Student: The target is ribosome-binding factor A: MPKEFGRHERIAGSVQRGLAQLLSSEVNDPRVAGLTVTEVRVSSDCRHANVFVTKMTKATDQDIEDILEGIGRASGFLRSRLAKAMDLRRCPELHFEYDYNVQRASDLTALIDSVQPAEPESDG

The starting nanobody, numbered sequentially along its chain, is: QVQLQESGGGLVQAGGSLRLSCAASGRSVRDYPMGWFRKAPGKEREFVAAIAARGVNPYYADSVKGRFAFSRDNAKNTVYLQMNSLKPEDTAVYYCVARDRPGGVYAEPESFNYWGQGTQVTVSS

Tutor: All structures and binding effects here come from computational prediction, not laboratory measurement.

Student: Can a binder with lysine in place of Arg30 in CDR1 and asparagine in place of Tyr106 in CDR3 out-bind the starting design?

Tutor: No, it is predicted to fall far short. Arg30 forms a salt bridge with target Glu65, while Tyr106 rests against target Glu97 and hydrogen-bonds to it. The shorter replacements may not reach these partners, but the variant has no reliable placement. The starting design remains the parent sequence.

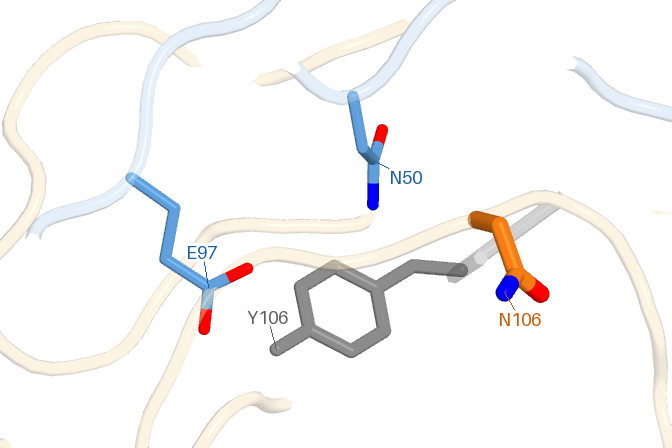
Asparagine (orange) in place of Tyr106 (gray), overlaid on the parent pose beside target Asn50 and Glu97 (blue). Only one of the repeated predictions is pictured each time, with dashes for its possible hydrogen bonds; only those that persist from model to model count as bonds in the text.

Student: How does a variant with arginine in place of Ala52, phenylalanine in place of Arg54 and tryptophan in place of Tyr106 stack up?

Tutor: Far behind in predicted binding. In CDR2, Ala52 lies against target Glu97, and Arg54 pairs with target Asp61 and Glu65. Phenylalanine cannot keep those salt bridges, and enlarging both 52 and 106 might crowd Glu97, though no dependable complex emerges.

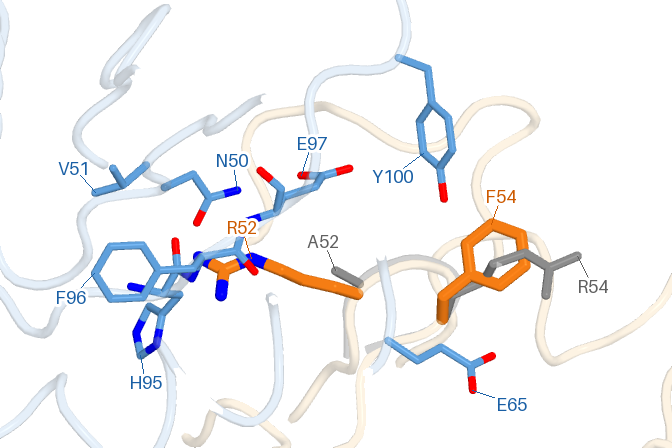
Phenylalanine at 54 and arginine at 52, overlaid on the parent pose near target Glu65, Glu97 and Tyr100.

Student: Do threonine in place of Tyr59, arginine in place of Tyr106 and tyrosine in place of Asn113 reduce binding?

Tutor: Yes, predicted binding drops sharply. Tyr59 in CDR2 hydrogen-bonds to target Asn50 and leans on target His95, whereas Asn113 has no lasting partner. Removing two contacting rings together may be too costly, but the new arrangement is uncertain.

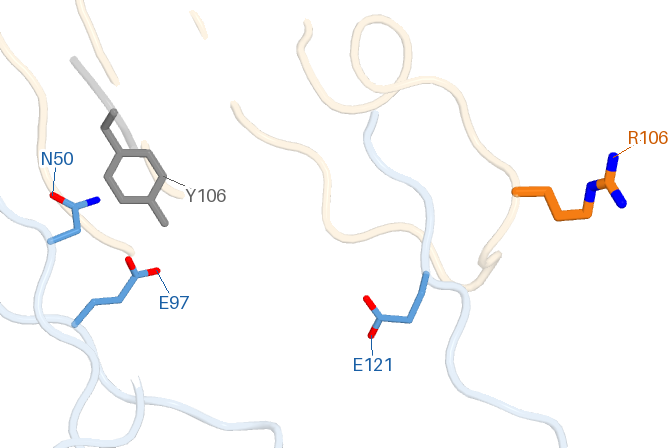
Arginine at 106, overlaid on the parent pose with target Asn50 and Glu97.

Student: What consequence do asparagine in place of Arg54, serine in place of Val56 and aspartate in place of Glu110 have?

Tutor: Modelled binding becomes weaker. Asn54 hydrogen-bonds to target Tyr100 but gives up the salt bridges to Asp61 and Glu65. Ser56 loses valine's contact with target Glu69, and position 110 stays unengaged. One new hydrogen bond apparently cannot repay those losses.

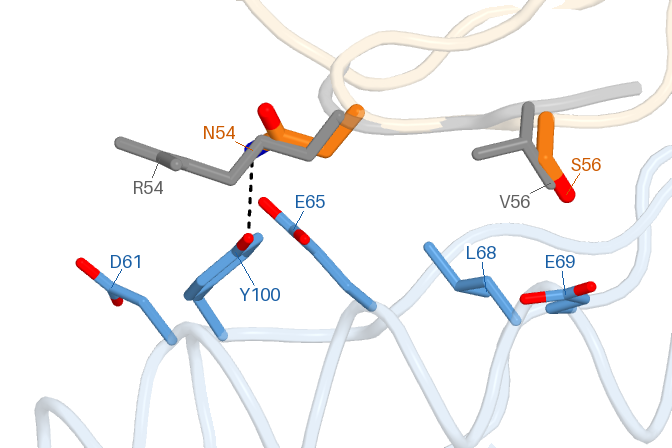
Asparagine at 54 and serine at 56, with target Asp61, Glu65, Glu69 and Tyr100.

Student: Can leucine in place of Arg54, with serine in place of Ala107, beat the parent sequence?

Tutor: Yes, it is predicted to bind better. Leu54 surrenders the salt bridges but stays against target Asp61 and adds target Ile64, suggesting that this helix rewards hydrophobic contact despite its acidity. Position 107 touches target His48 either way. Neither mutation is isolated, and both enter the parent sequence, even though binder Asp31 now sits near the like-charged Asp61.

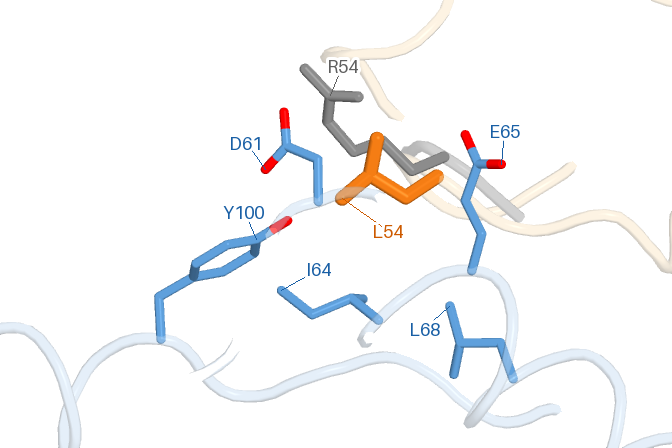
Leucine in place of Arg54, with target Asp61, Ile64 and Glu65.

Student: How do aspartate in place of Gly104 and arginine in place of Tyr106 compare with that new parent sequence?

Tutor: Far behind it, by prediction. Gly104 hydrogen-bonds through its backbone to target Asn50, and adding a charged side chain could obstruct that close approach. Arginine might seem suited to target Glu97, but there is no trustworthy pose to support the pairing.

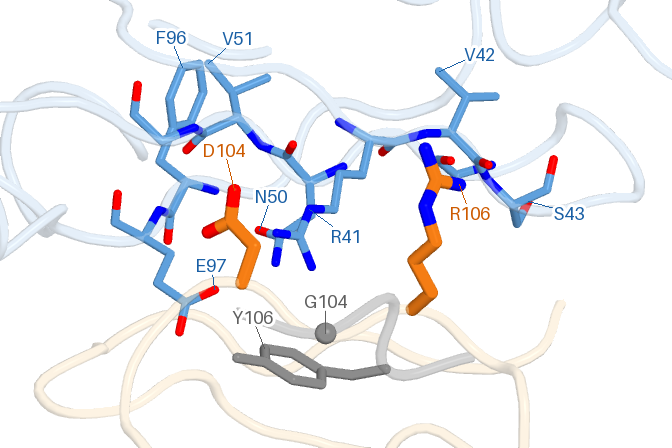
Aspartate at 104 and arginine at 106, overlaid on the parent pose near target Arg41, Asn50 and Glu97.

Student: Do valine in place of Gly55 and glutamine in place of Tyr59 weaken binding?

Tutor: Yes, the computed loss is large. Gly55 only grazes target Leu68, while Tyr59 lies against target His95. Valine may restrict the CDR2 turn, and glutamine lacks a ring for packing, but the variant's position is unresolved.

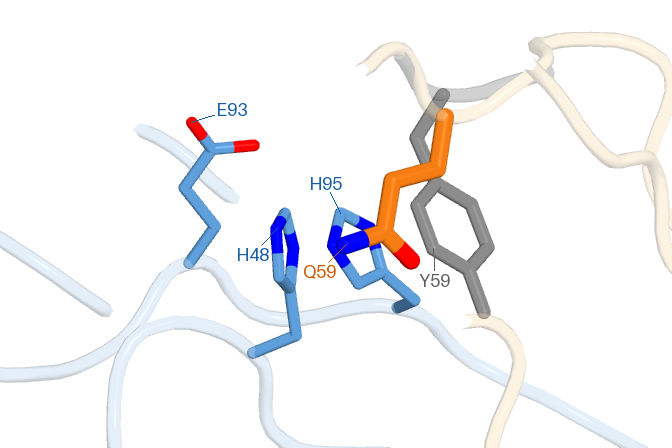
Glutamine at 59, overlaid on the parent pose with target His48, Glu93 and His95.

Student: What happens with leucine in place of Val29 and leucine in place of Tyr106?

Tutor: Predicted binding becomes much weaker. Val29 in CDR1 has no consistent target contact, so any effect there is probably indirect. Leucine lacks the hydroxyl that Tyr106 can offer target Glu97. Without a convincing pose, neither mutation can be blamed alone.

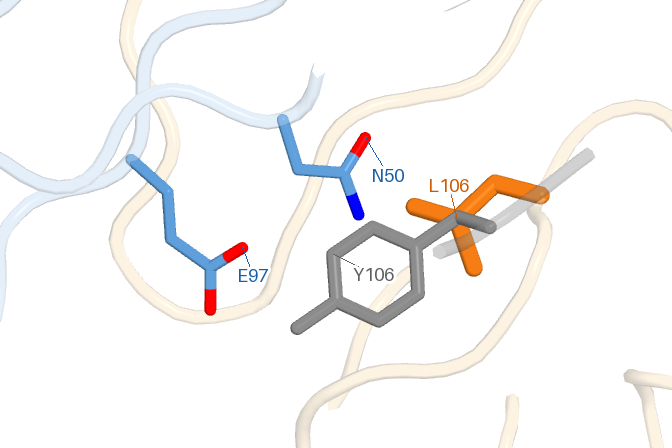
Leucine in place of Tyr106, with target Asn50 and Glu97.

Student: Can a variant with leucine in place of Ala53 and phenylalanine in place of Gly55 out-bind the parent sequence?

Tutor: No, it falls far short in the prediction. Both original residues brush target Leu68. Phe55 does no more, and Leu53 finds no stable partner. Binder Arg30 and Asp62 also lose their salt bridges to target Glu65 and Arg47, respectively, so the added bulk seems to disturb the fit without adding packing.

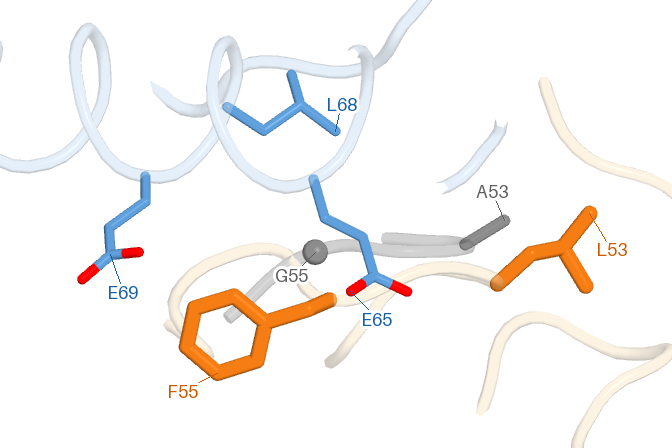
Phenylalanine at 55 and leucine at 53, with target Glu65, Leu68 and Glu69.

Student: Where do glutamate in place of Gly55 and tyrosine in place of Glu108 leave the binder?

Tutor: Far behind on modelled binding. Glu108 in CDR3 hydrogen-bonds to target Ser44, including its backbone, which tyrosine may struggle to reproduce. Glu55 would also bring negative charge toward an acidic helix. Both explanations are tentative because the binder cannot be placed reliably.

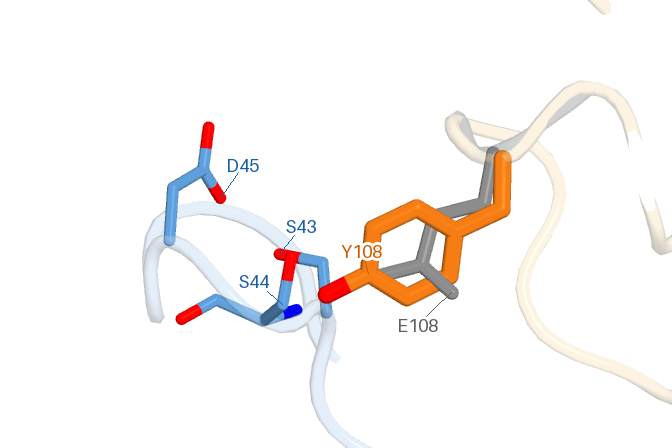
Tyrosine at 108, overlaid on the parent pose beside target Ser43, Ser44 and Asp45.

Student: Is binding reduced by lysine in place of Arg30, isoleucine in place of Ala52 and asparagine in place of Arg101?

Tutor: Yes, it is predicted to fall steeply. The mutations alter the salt bridge partner of target Glu65 and enlarge the residue against target Glu97, while Arg101 has no regular target contact. Isoleucine might be too bulky, but no clear pose emerges to identify the cause.

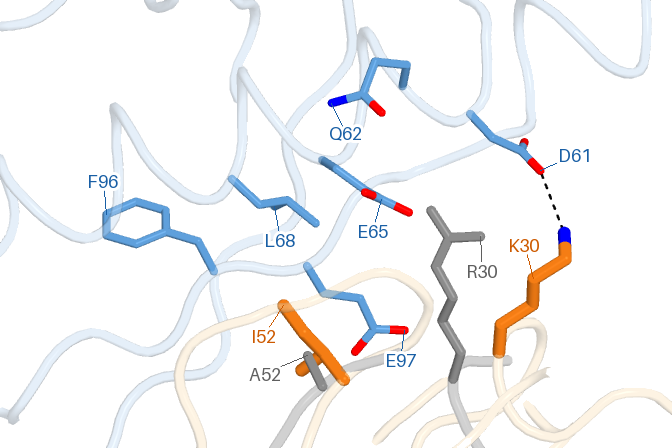
Isoleucine at 52 and lysine at 30, with target Glu65, Phe96 and Glu97.

Student: What follows from aspartate in place of Leu54 and methionine in place of Arg101?

Tutor: Expected binding becomes much weaker. Leu54 nestles against target Asp61 and Ile64, where aspartate would face a like charge and a nonpolar surface. That mismatch is plausible, although the complex is uncertain and Met101 could affect CDR3 indirectly.

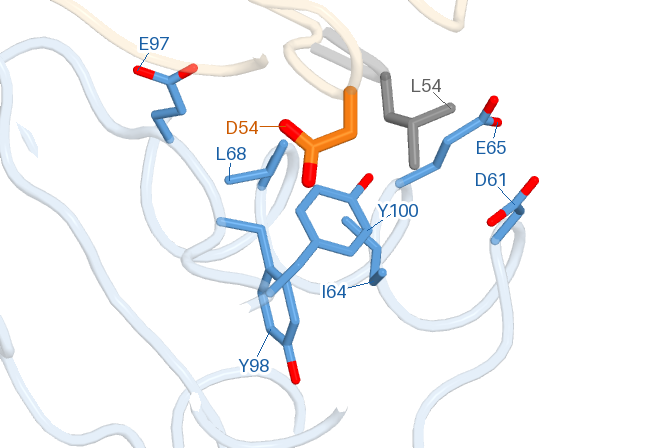
Aspartate at 54, overlaid on the parent pose near target Asp61, Ile64 and Glu65.

Student: Can serine in place of Gly103, with tyrosine in place of Glu108, improve on the parent sequence?

Tutor: No, predicted binding is far poorer. In the parent sequence, the Gly103 backbone hydrogen-bonds to target Arg41 and Glu97, and Glu108 holds target Ser44. The variant docks differently, with Ser103 against target Leu68 and Tyr108 against target Asp61 and Glu65, hydrogen-bonding to the latter. These helix contacts appear a poor substitute for the original grip.

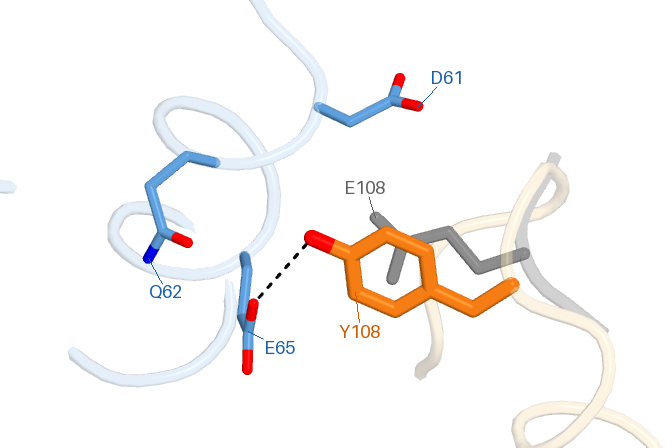
Tyrosine in place of Glu108 near target Asp61, Gln62 and Glu65, with the parent binder overlaid on the new pose.

Student: How does a variant with valine in place of Ala52 and arginine in place of Val56 stack up?

Tutor: Ahead in predicted binding. Val52 keeps the contact with target Glu97. Arg56 still lies against target Glu69 and adds salt bridges to it and Glu65, while binder Leu54 extends its packing to Glu65. Positive charge plausibly suits this acidic helix face, though valine may contribute too. Both mutations join the parent sequence.

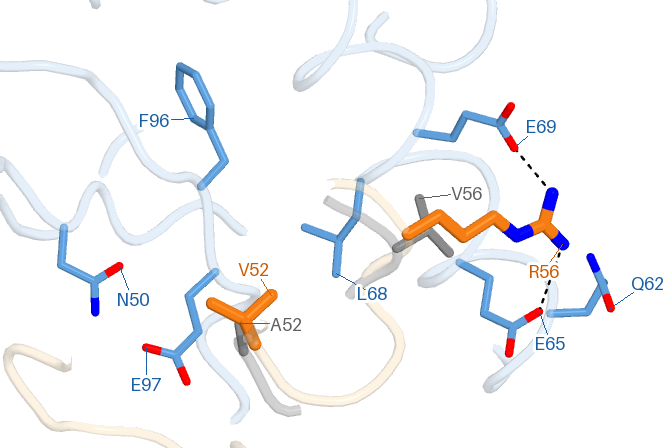
Arginine at 56 and valine at 52, with target Glu65, Glu69 and Glu97.

Student: Do asparagine in place of Leu54 and aspartate in place of Arg56 reduce binding?

Tutor: Yes, greatly, according to the prediction. Asn54 trades packing against target Asp61, Ile64 and Glu65 for a hydrogen bond to target Tyr100. Asp56 loses both salt bridges, probably repelled by the glutamates. Binder Ser107 also leaves target His48, and easing the repulsion at binder Asp31 does not appear to compensate.

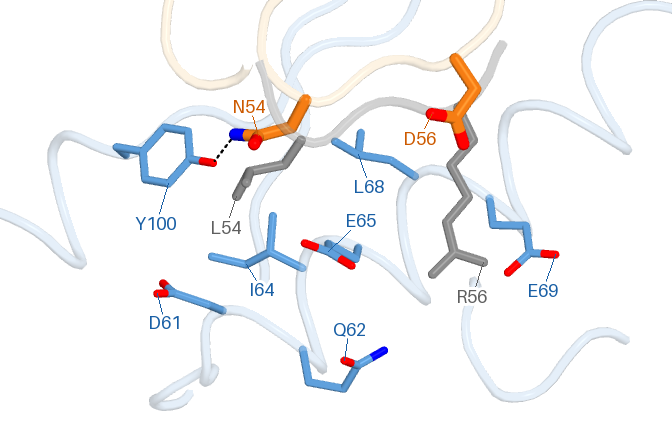
Asparagine at 54 and aspartate at 56, with target Ile64, Glu65, Glu69 and Tyr100.

Student: What effect do phenylalanine in place of Leu54 and asparagine in place of Arg56 have?

Tutor: Computed binding becomes weaker. Phe54 keeps target Asp61 and Ile64 and exchanges Glu65 for Tyr100, while binder Tyr59 gains contact with target His48. Asn56, however, only skims target Glu65. The missing salt bridges may explain the decline, while retained packing and a neutral 56 may explain why it is milder than in the previous step.

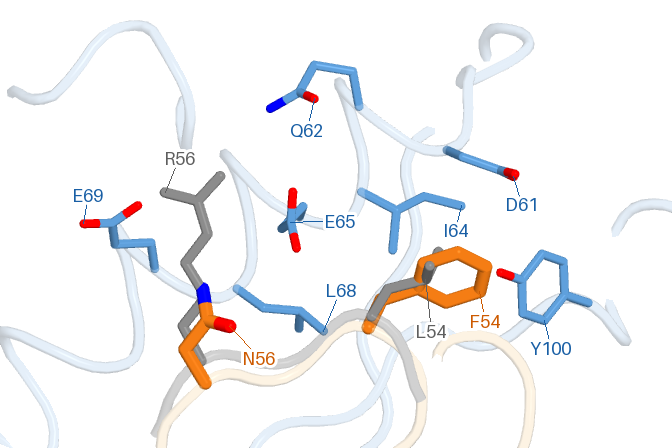
Phenylalanine at 54 and asparagine at 56, with target Asp61, Ile64, Glu65 and Tyr100.

Student: Can a variant with arginine in place of Ala53, arginine in place of Pro102 and leucine in place of Tyr106 out-bind the parent sequence?

Tutor: Yes, the prediction says it can. Where Ala53 grazes target Leu68, Arg53 lies along target Tyr100 and hydrogen-bonds to it. Arg102 trades proline's contacts with target Glu97 and Tyr100 for packing against Glu39 and Phe52 and salt bridges to Glu39 and Asp99, despite target Arg41 nearby. Leu106 leaves Glu97, touches target His95 and makes a backbone hydrogen bond to target Asn50.

Elsewhere, binder Asn57 hydrogen-bonds to target Glu69, binder Tyr59 to the backbone of target Phe96, and binder Arg99 pairs with Glu97. That replacement partner for Glu97 may explain why Leu106 is accommodated here, unlike in its pairing with Leu29. All three mutations carry forward as a group.

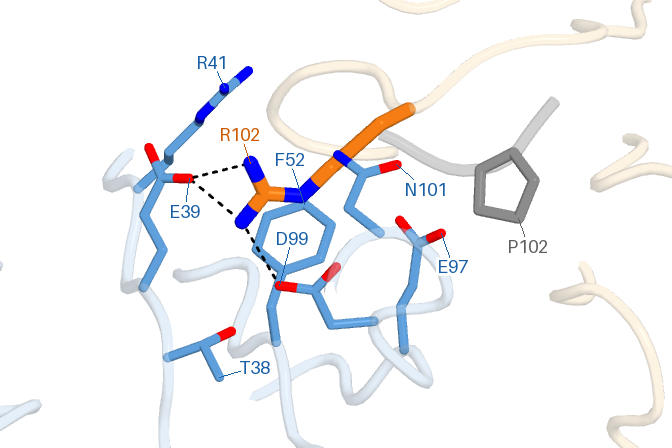
Arginine in place of Pro102, with target Glu39, Arg41, Phe52 and Asp99.

Student: How do tyrosine in place of Arg56 and glutamine in place of Gly103 compare?

Tutor: Behind the parent sequence in modelled binding. Tyr56 touches target Glu65 without arginine's salt bridge, and binder Asn57 loses its hydrogen bond to target Glu69. Gln103 preserves the backbone bond to target Arg41, so position 56 is the likelier cause.

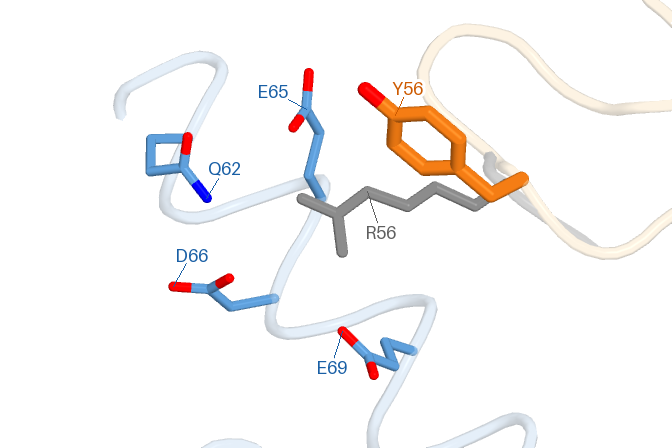
Tyrosine in place of Arg56, with target Glu65, Asp66 and Glu69.

Student: Which design is best overall?

Tutor: The one carrying Val52, Arg53, Leu54, Arg56, Arg102, Leu106 and Ser107. Its interface is confidently modelled, and it is predicted to bind far better than the start: QVQLQESGGGLVQAGGSLRLSCAASGRSVRDYPMGWFRKAPGKEREFVAAIVRLGRNPYYADSVKGRFAFSRDNAKNTVYLQMNSLKPEDTAVYYCVARDRRGGVLSEPESFNYWGQGTQVTVSS

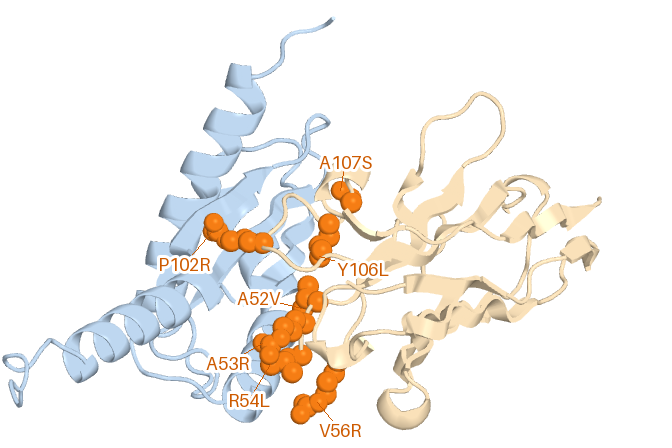
The whole final complex, with the target pale blue, the binder pale orange and the changed side chains as orange spheres.

Student: What does this target want from a binder?

Tutor: The predictions favor positive charges aimed at its acidic residues, supported by close packing. At the target helix, that means binder Arg30 and Arg56 facing Glu65, polar Asn57 facing Glu69, and hydrophobic Leu54 against Ile64. Nearby, binder Arg53 meets target Tyr100, Arg102 reaches Glu39 and Asp99, and Arg99 and compact Val52 cover Glu97.

Along the target's strands and adjoining loop, they favor binder Phe47, Tyr59 and Leu106 around His95, Lys65 paired with Glu93, Val105 and small Ser107 against His48, and Glu108 bonded to Ser44. Backbone hydrogen bonds from binder positions 103 and 106 complete the fit.

Because the mutations come in groups, individual preferences remain inferences. Still, the predictions argue against short polar or acidic residues at 54, giving up arginine at 56, enlarging Gly55, putting tyrosine at 108, or replacing Tyr106 without another polar partner for target Glu97.